Swaps in an antibody Fv modelled against Bphy_0537

The target was the UPF0434 protein Bphy_0537 from Paraburkholderia phymatum.

Target sequence: MDARLLEILVCPICKGPLSYDRAAQELICNADKLAYPIRDGIPVMLVDEARQTVEGTPVDLNPGSVA

Starting Fv, numbered sequentially along each chain: VH: EVQLVESGGGLVQPGGSLRLSCAASGFTFKDYIMNWVRQAPGKGLEWVGEIINKSEKYTTHYAESVKGRFTISRDDSKNSLYLQMNSLKTEDTAVYYCARMDEYVPLFGGGGGSEDPWGQGTTVTVSS VL: DIVMTQTPLSLSVTPGQPASISCKSSQSFMILLLARLLNWVLQKPGQSPQRLIYEAFSRDSGVPDRFSGSGSGTDFTLKISRVEAEDVGVYYCMQAIRGLTFGQGTKLEIK

Co-folded model of the target and the binder:
């Protein structure tokens, strides 16, 4: 039986790619400016639970600085 | 050439204290999550704890075996990671390593694997 | 918590023969993240650990092509197609999703 899990881990709005943020324990959709929480190792892929990344803070997914 | 160099190990009595350092070079230290890992004689590798970067205000997490006794800190201006070990026990005898970890990991496409270098380690012996 | 289970814990191999080491993750709901953050680490006698394989399948710089990683789901395998004397040491799978979680280690010896 093949696992289908990879396609489940997409942004529920745009179906776009996500990045795992180890520091914040979140799955980031850069396209929609949303960060989905991970609680007790379980992703919460609900828009109503997502944090907006709109605080003017650049979300840089490269390992550089947010400066 | 990424390098991590641990130092500060030594012989200490049970109940004593010791401070370990890890000097980093060859990468932008401030952007990385840093970890301490140890290996008791004849045993496997055991995670000790982590310190997150500035984006999460340097939050720390610890293995249960060291919680309350060990404190991880960092100084990004000196590219240095520290482990303050208090109330040492004989089971804390180990070689201690530092390791770095990328903050962001794409789930699909893009990004390569993180570089995960290990230093030479520093030896802590806790014995009467 | 994630548990990484390695088998076998010890392996004795005639030079030139293949070796295979298995690693199983107790976590099953984020399979792509498991592979992207699964490493194989070798500790040669008297040395520090060194990464061999990252992202489950990719050899690190300078690692001979006789080493290969494979896996699907929660199950991962390190294979050595032809064991050489320099391959002696302890092999760890390591998961890096939250902190660093190590398997128990597999000691490879030459018989």
């Amino acid at each position: 039986m093949d696992a289908r899990l990879l396609e489940i881990l997409v942004c529920p709005i745009c179906k776009g790619p996500l990045s795992y943020d180890r520091a914040a324990q979140e799955l980031i959709c850069n396209a929609d400016k949303l960060a989905y929480p991970i609680r007790d190792g379980i992703p919460v892929m609900l828009v109503d639970e997502a944090r907006q990344t709109v605080e003017g803070t650049p979300v840089d997914l490269n390992p550089g600085s947010v400066a | 050439e990424v390098q991590l160099v641990e130092s500060g190990g030594g012989l200490v009595q049970p109940g004593g204290s010791l401070r370990l350092s890890c000097a980093a070079s060859g990468f932008t230290f401030k952007d990385y999550i840093m970890n301490w890992v140890r290996q008791a004689p004849g045993k496997g590798l055991e995670w000790v704890g982590e310190i997150i970067n500035k984006s999460e205000k340097y939050t720390t997490h610890y293995a249960e075996s060291v919680k309350g006794r060990f404190t991880i800190s960092r100084d990004d201006s000196k590219n240095s990671l520290y482990l303050q070990m208090n109330s040492l026990k004989t089971e804390d005898t180990a070689v201690y390593y530092c390791a770095r970890m990328d903050e962001y990991v794409p789930l699909f496409g893009g990004g390569g694997g993180s570089e995960d270098p290990w230093g030479q380690g520093t030896t802590v012996t806790v014995s009467s | 918590d994630i548990v990484m289970t390695q088998t076998p814990l010890s392996l004795s191999v005639t030079p030139g023969q293949p070796a295979s080491i298995s690693c199983k993750s107790s976590q099953s709901f984020m399979i792509l993240l498991l592979a992207r953050l699964l490493n194989w680490v070798l500790q040669k006698p008297g040395q520090s650990p060194q990464r061999l394989i990252y992202e489950a399948f990719s050899r690190d710089s300078g690692v001979p092509d006789r080493f290969s990683g494979s896996g699907s789901g929660t199950d991962f395998t390190l294979k050595i197609s032809r064991v050489e004397a320099e391959d002696v040491g302890v092999y760890y799978c390591m998961q890096a999703i939250r902190g660093l979680t190590f398997g128990q280690g597999t000691k490879l010896e030459i018989k």

Every structure and effect reported here came from computational prediction, and none was measured.

Trial 1, heavy Met101→Thr in CDR-H3, was predicted to be damaging relative to the starting design. The methionine had rested against target Arg22, and with threonine the complex could not be placed reliably. A short, branched side chain probably could not reach the hydrocarbon stem of the arginine as the flexible methionine had. The starting sequence remained the working design.

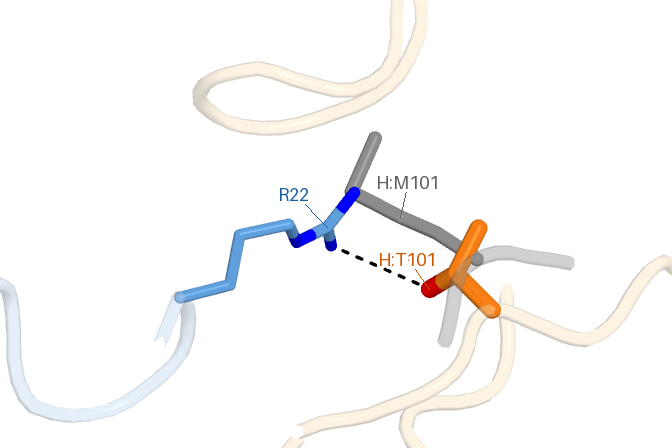
Heavy Met101→Thr beside target Arg22, with the old side chain in gray, the new one in orange and target residues in blue. Dashes in these pictures mark polar contacts in a single prediction; only those that persist from model to model count as bonds in the text.

Trial 2 combined heavy Ile33→Gln in CDR-H1 with light Leu33→Trp in CDR-L1, and computed binding went down sharply. Heavy Ile33 had lain against target Arg22 and Ala23, and light Leu33 against target Tyr20. The variant gave no dependable structure. Either added polarity at the first site or added bulk at the second could have been responsible, and both swaps were dropped.

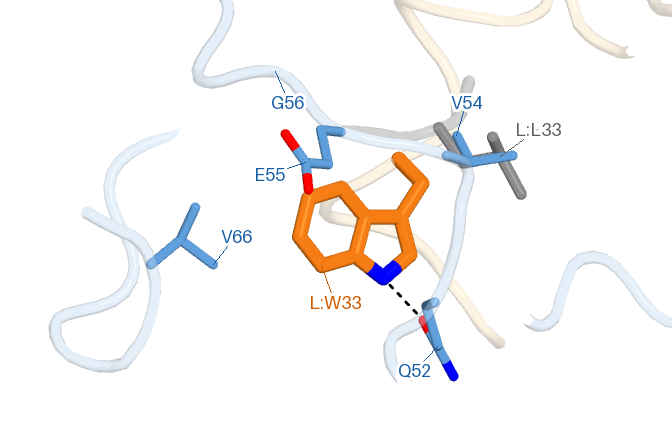
Light Leu33→Trp with target Gln52, Val54, Glu55, Gly56 and Val66, the old binder overlaid on the new pose.

Trial 3 paired heavy Asn53→Trp in CDR-H2 with heavy Phe108→Lys in CDR-H3. The pair was predicted to be severely damaging and was discarded. Heavy Asn53 had made no consistent contact, while heavy Phe108 had only grazed target Glu7, Leu9 and Leu18. Such faint contacts did not explain so large a loss, and the new arrangement was too uncertain to implicate either swap.

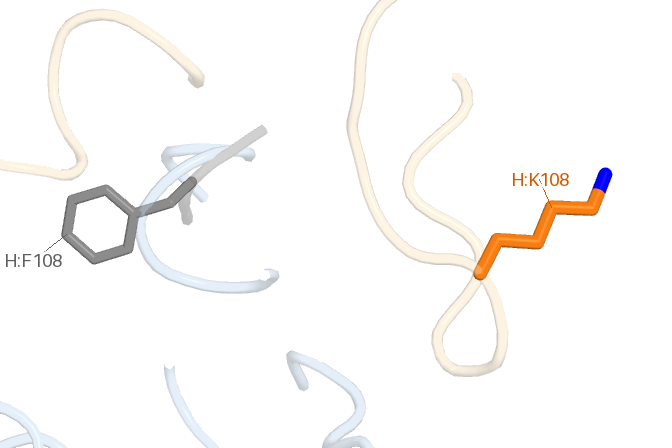
Heavy Phe108→Lys, with the old binder overlaid on the new pose and no target residue near enough to draw.

In trial 4, heavy Phe108→Asn was made alone, and computed binding went up. Where the ring had brushed target Glu7, Leu9 and Leu18, the asparagine just reached target Pro17. Elsewhere, light Ser72 met target Met1, and light Ile97 lost its backbone hydrogen bond to target Tyr20. A small, neutral, polar residue may have suited this marginal position better than a poorly buried ring. The swap entered the working design.

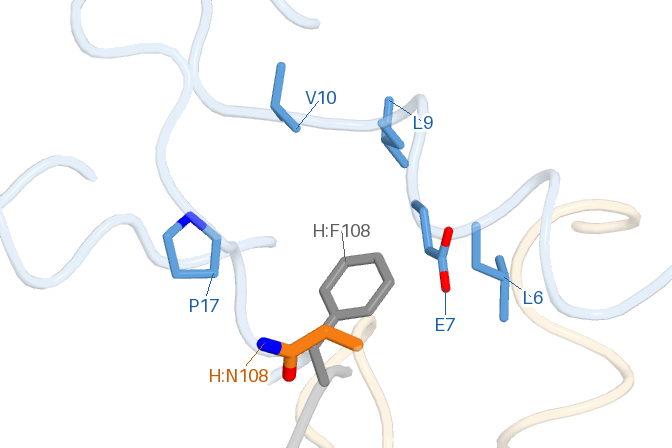
Heavy Phe108→Asn with target Leu6, Glu7, Leu9, Val10 and Pro17.

Trial 5 brought together heavy Glu56→Tyr in CDR-H2 and light Ala96→Gly in CDR-L3, and was predicted to be slightly advantageous. The tyrosine kept the glutamate's packing against target Ala23 and Ala24 and added a hydrogen bond to target Asp21. The glycine preserved the backbone hydrogen bond to target Arg22. Light Arg98 gained a hydrogen bond to target Gln25, while heavy Ile33 and Ile52 drew away from target Ala23 and heavy Val105 lost its packing with target Tyr20. Replacing an acid with a neutral donor near an aspartate plausibly helped, but neither swap was tested alone. Both were carried forward.

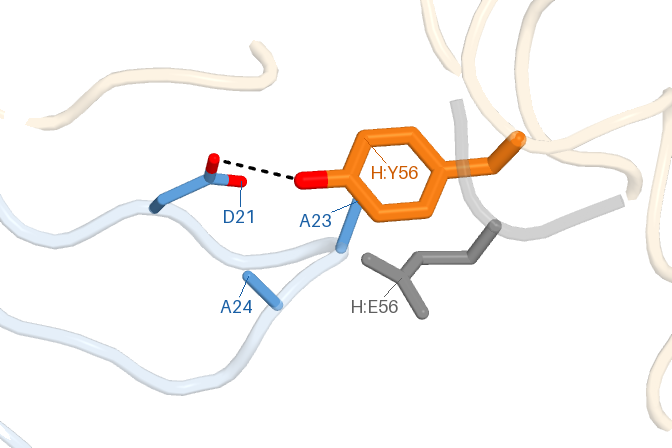
Heavy Glu56→Tyr beside target Asp21, Ala23 and Ala24.

With light Arg98→Trp in CDR-L3, trial 6 sent computed binding down. Like the arginine, the tryptophan lay against target Gln25 and hydrogen-bonded to it, and it also bonded to target Tyr20. The binder shifted, giving heavy Tyr104 hydrogen bonds to target Asp21 and the backbone of target Pro58, but taking heavy Val105 off target Arg22. The added bonds may not have repaid the cost of accommodating the bulky indole. Arginine was retained.

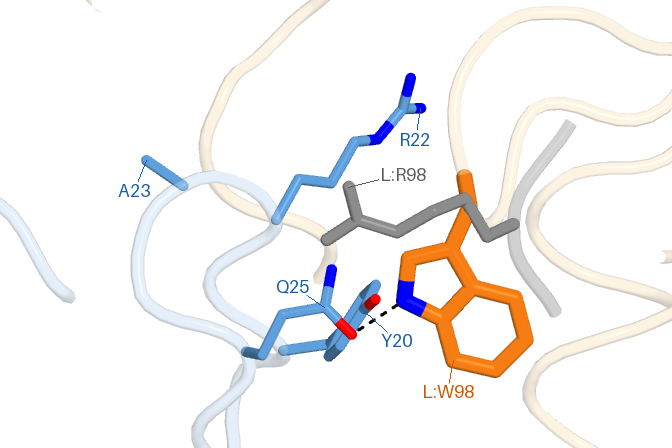
Light Arg98→Trp with target Tyr20, Arg22, Ala23 and Gln25.

Trial 7, light Arg98→Thr, was predicted to be tolerated, with little change. Threonine still lay against target Gln25 but lacked the hydrogen bond. In an altered pose, heavy Tyr32 bonded to target Ser65 and heavy Tyr104 met target Val59, while heavy Asp31 came near the like charge of target Asp60. The arginine's positive charge appeared dispensable, but without a gain the swap was not adopted.

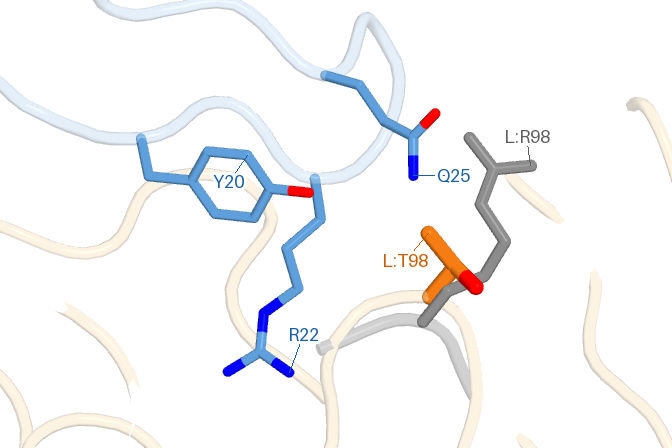
Light Arg98→Thr with target Tyr20, Arg22 and Gln25, the old binder superimposed on the new pose.

Trial 8 made light Arg98→Leu, and computed binding fell. Leucine could not hydrogen-bond through its side chain and only skimmed target Gln25. New packing of heavy Asp102, Tyr104 and Val105 against target Pro63, Val59 and Tyr20, respectively, did not make up the difference. A purely hydrocarbon side chain was probably a poor neighbor for the glutamine's amide, and it was set aside.

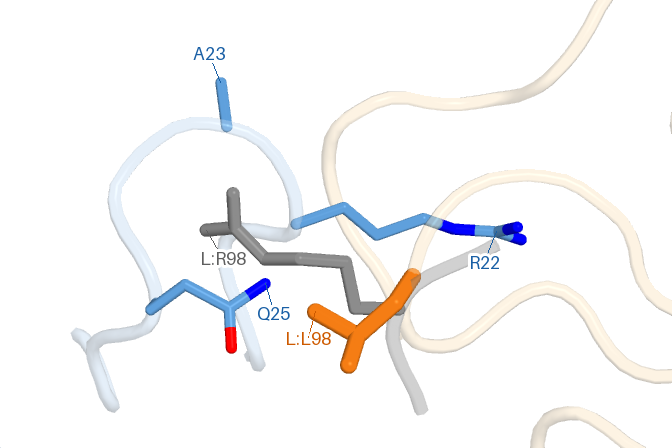
Light Arg98→Leu near target Arg22, Ala23 and Gln25.

Light Arg98→His, in trial 9, left computed binding about level. Histidine kept the hydrogen bond to target Gln25 without the accompanying packing. Heavy Leu107 picked up target Leu9, and light Phe29 picked up target Tyr20 and Ile38. A compact polar ring seemed an adequate substitute for arginine, and the working design stayed as it was.

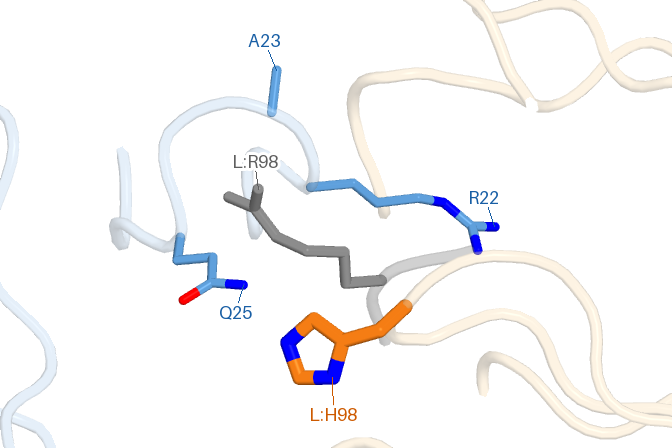
Light Arg98→His near target Arg22, Ala23 and Gln25.

Trial 10 introduced heavy Asp102→Trp in CDR-H3, which was predicted to be tolerated but no better. The hydrogen bond to target Arg22 survived, as it came from the binder's backbone. The pose moved, and the indole settled against target Leu61, Asn62 and Pro63, bonding to the leucine's backbone, while light Arg98 lost its bond to target Gln25. Contacts near the target's C-terminus may have been worth little if that stretch was flexible. Aspartate stayed.

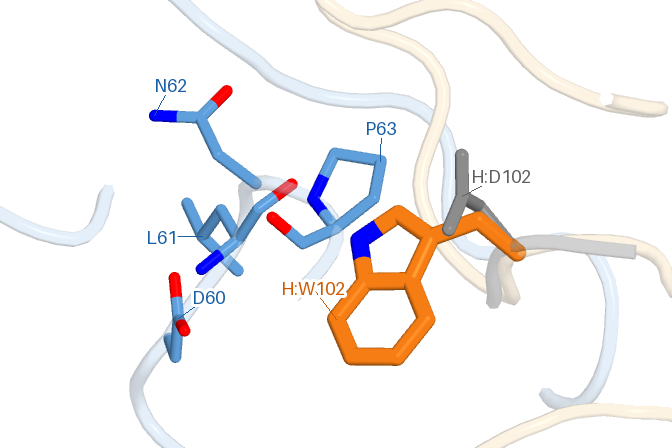
Heavy Asp102→Trp with target Asp60, Leu61, Asn62 and Pro63, the old binder overlaid on the new pose.

In trial 11, light Ile31→Pro in CDR-L1 probably lowered computed binding, though the result was uncertain. Isoleucine had touched target Met1, whereas proline lay against target Glu7. Heavy Asp31 and Tyr32 gained contact with target Pro63, and heavy Ser55 bonded to the backbone of target Gly56. Proline restricts the backbone and removes an amide hydrogen, so it may have distorted the loop. It was not kept.

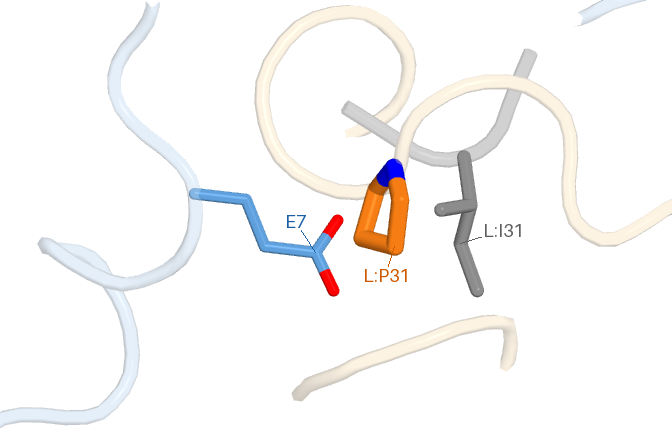
Light Ile31→Pro beside target Glu7, the old binder superimposed on the new pose.

Trial 12, heavy Tyr104→His in CDR-H3, was predicted to be damaging. Both rings rested against target Asp21. Light Arg98 lost its hold on target Gln25 altogether, although new hydrogen bonds joined the heavy Val105 backbone to target Ser19 and heavy Ser114 to target Arg22. The local contacts did not explain the decline, but the larger tyrosine ring may have covered this target strand better. Tyrosine remained.

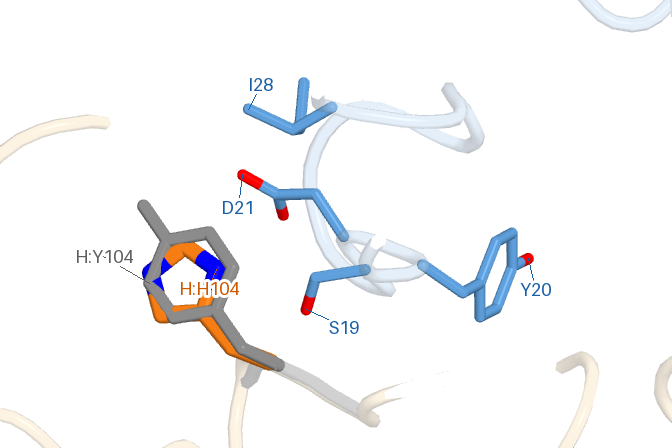
Heavy Tyr104→His with target Ser19, Tyr20, Asp21 and Ile28.

Trial 13 made two CDR-L1 swaps, light Phe29→Leu and light Arg36→Lys, and computed binding went down. Phenylalanine had covered target Asp40 and Gly41, while leucine reached only the aspartate. Lysine formed a salt bridge with target Glu7, where arginine had merely brushed target Leu6 and Glu7. Light Arg98 also lost its packing against target Gln25. Reduced packing may have outweighed the new charge pair, but the swaps were not separated, and neither was retained.

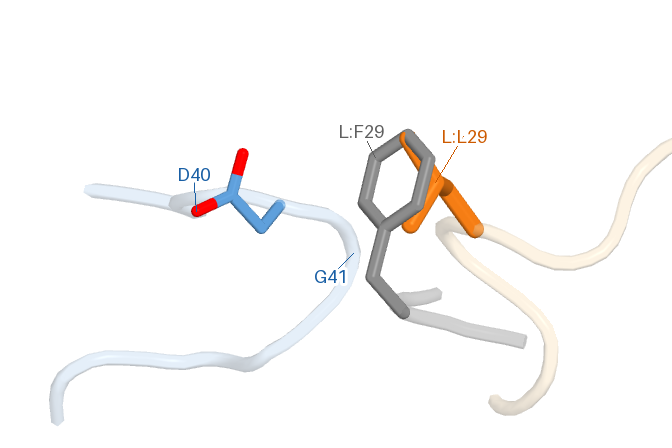
Light Phe29→Leu beside target Asp40 and Gly41.

Heavy Tyr104→Ile followed in trial 14 and was predicted to be damaging. Isoleucine still met target Asp21, but the binder moved, bringing heavy Ser55 and Tyr56 against target Val59 and Pro58 and parting light Arg98 from target Gln25. Since both a smaller ring and a branched aliphatic group had fallen short, the position seemed to favor tyrosine's broad face or its hydroxyl. The working design was unchanged.

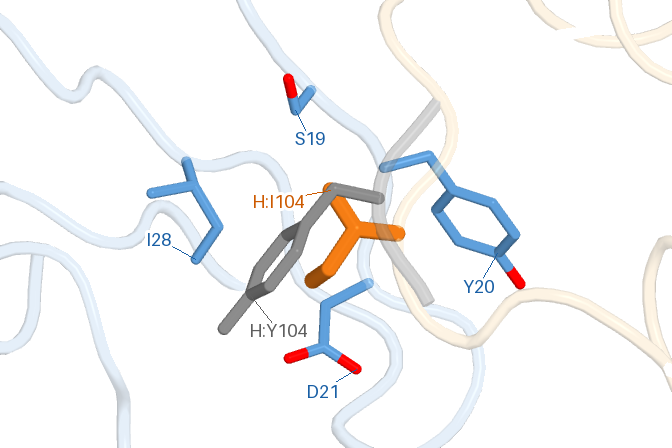
Heavy Tyr104→Ile with target Ser19, Tyr20, Asp21 and Ile28.

Trial 15 tested light Arg98→Tyr, and computed binding held roughly steady. Tyrosine reproduced both the packing and the hydrogen bond with target Gln25. A change in pose gave heavy Glu50 a salt bridge with target Arg22, but that arginine lost its bonds to the backbones of heavy Asp102 and light Gly96 and its packing with heavy Val105. These changes may have offset one another, and the swap was not adopted.

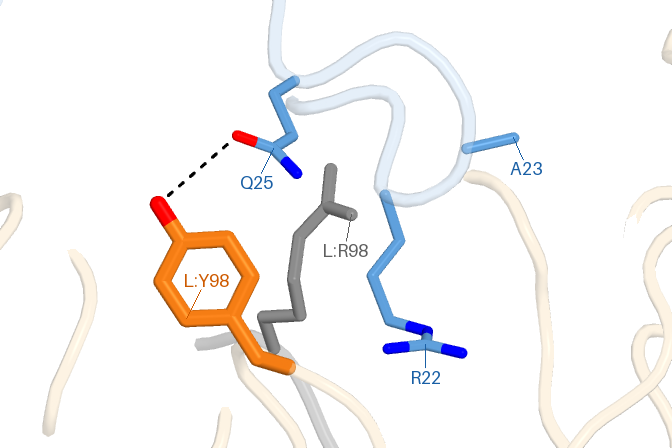
Light Arg98→Tyr near target Arg22, Ala23 and Gln25.

In trial 16, heavy Asn108→Arg was predicted to be severely damaging. The asparagine had sat at the fringe of target Pro17 and Leu18, and the arginine variant yielded no trustworthy arrangement. Together with the lysine in trial 3, which had come with a second swap, this suggested that a long, positively charged side chain was unwelcome here. Repulsion from target Lys15 was one possibility, though no contact established it. Asparagine stayed.

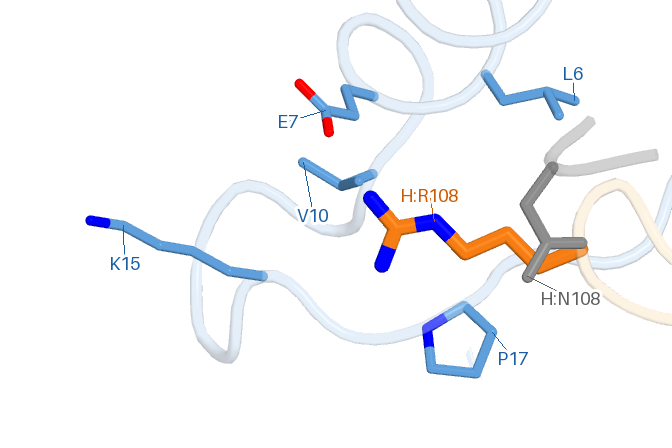
Heavy Asn108→Arg with target Leu6, Glu7, Val10, Lys15 and Pro17.

Trial 17, light Ile31→Lys, made no clear difference to computed binding. The isoleucine's contact with target Met1 gave way to a glancing approach to target Asp2, without a salt bridge. Heavy Tyr56 gained target Pro58 and Val66, while light Leu33 left target Tyr20 and light Arg98 lost its bond to target Gln25. Hydrophobicity thus seemed unnecessary at this position, consistent with a backbone explanation for the proline result. The swap was not carried forward.

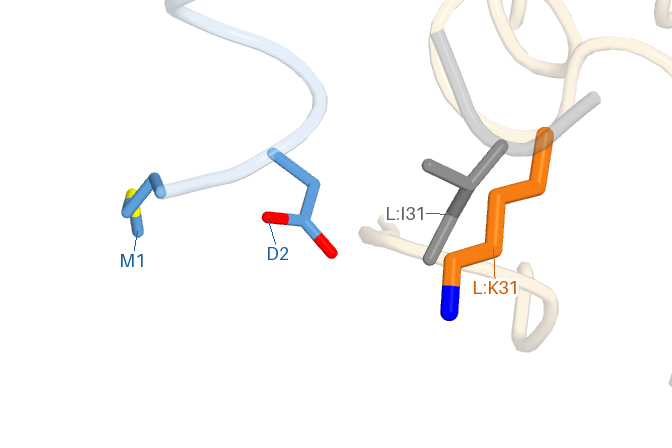
Light Ile31→Lys beside target Met1 and Asp2.

Trial 18 made light Leu32→Trp in CDR-L1, and computed binding went up. Leucine had touched target Met1, Leu6 and Pro43. Tryptophan nestled among target Leu5, Leu9, Leu27, Ile38 and Pro43 and hydrogen-bonded to the backbone of target Gly41. Heavy Val105, heavy Leu107 and light Arg36 gained packing against target Tyr20, Leu9 and Leu6, respectively, while light Arg98 lost its packing with target Gln25. The indole probably filled a hydrophobic hollow between the target's helix, strand and loops, with its NH finding a backbone partner. The swap joined the working design.

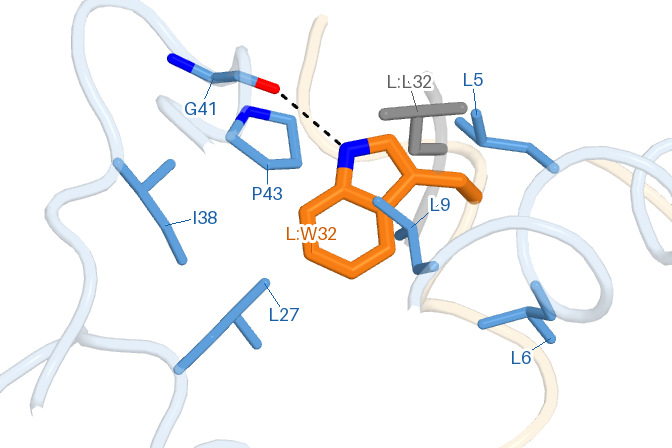
Light Leu32→Trp with target Leu5, Leu6, Leu9, Leu27, Ile38, Gly41 and Pro43.

The best design overall carried heavy Glu56→Tyr, heavy Phe108→Asn, light Leu32→Trp and light Ala96→Gly. Its computed binding was far above that of the start, and its interface was predicted with moderate confidence.

Final sequence: VH: EVQLVESGGGLVQPGGSLRLSCAASGFTFKDYIMNWVRQAPGKGLEWVGEIINKSYKYTTHYAESVKGRFTISRDDSKNSLYLQMNSLKTEDTAVYYCARMDEYVPLNGGGGGSEDPWGQGTTVTVSS VL: DIVMTQTPLSLSVTPGQPASISCKSSQSFMIWLLARLLNWVLQKPGQSPQRLIYEAFSRDSGVPDRFSGSGSGTDFTLKISRVEAEDVGVYYCMQGIRGLTFGQGTKLEIK

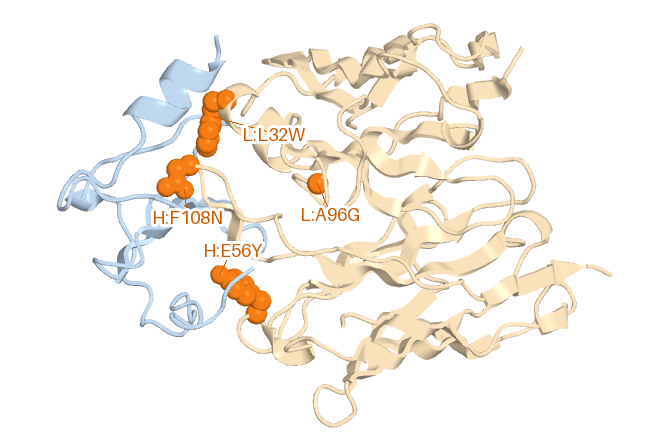
The whole final complex, with the target in pale blue, the binder in pale orange and side chains that differ from the start as orange spheres.

Against this target, the predictions favored a CDR-H3 that paired backbone to backbone, with heavy Glu103, Val105 and Leu107 bonded to target Arg22, Tyr20 and Leu18. Beside it they favored hydrophobic packing: tryptophan at light 32 among target Leu5, Leu9, Leu27, Ile38 and Pro43, supported by heavy Leu107, with light Met30 and Leu33 on target Tyr20. Target Arg22 was held by nonpolar heavy Ile33 and Met101 and the backbone of light Gly96. Near target Asp21, tyrosine was preferred at heavy 104 and, on the weaker evidence of a paired swap, at heavy 56. Heavy 108 did best with a small, neutral, polar residue.

The predictions disfavored a long positive side chain at heavy 108, threonine at heavy 101, smaller replacements for heavy Tyr104 and, probably, proline at light 31. Light 98 accepted arginine, threonine, histidine or tyrosine, but not the more hydrophobic leucine or tryptophan. Extra contacts with the target's C-terminal stretch appeared repeatedly without raising computed binding.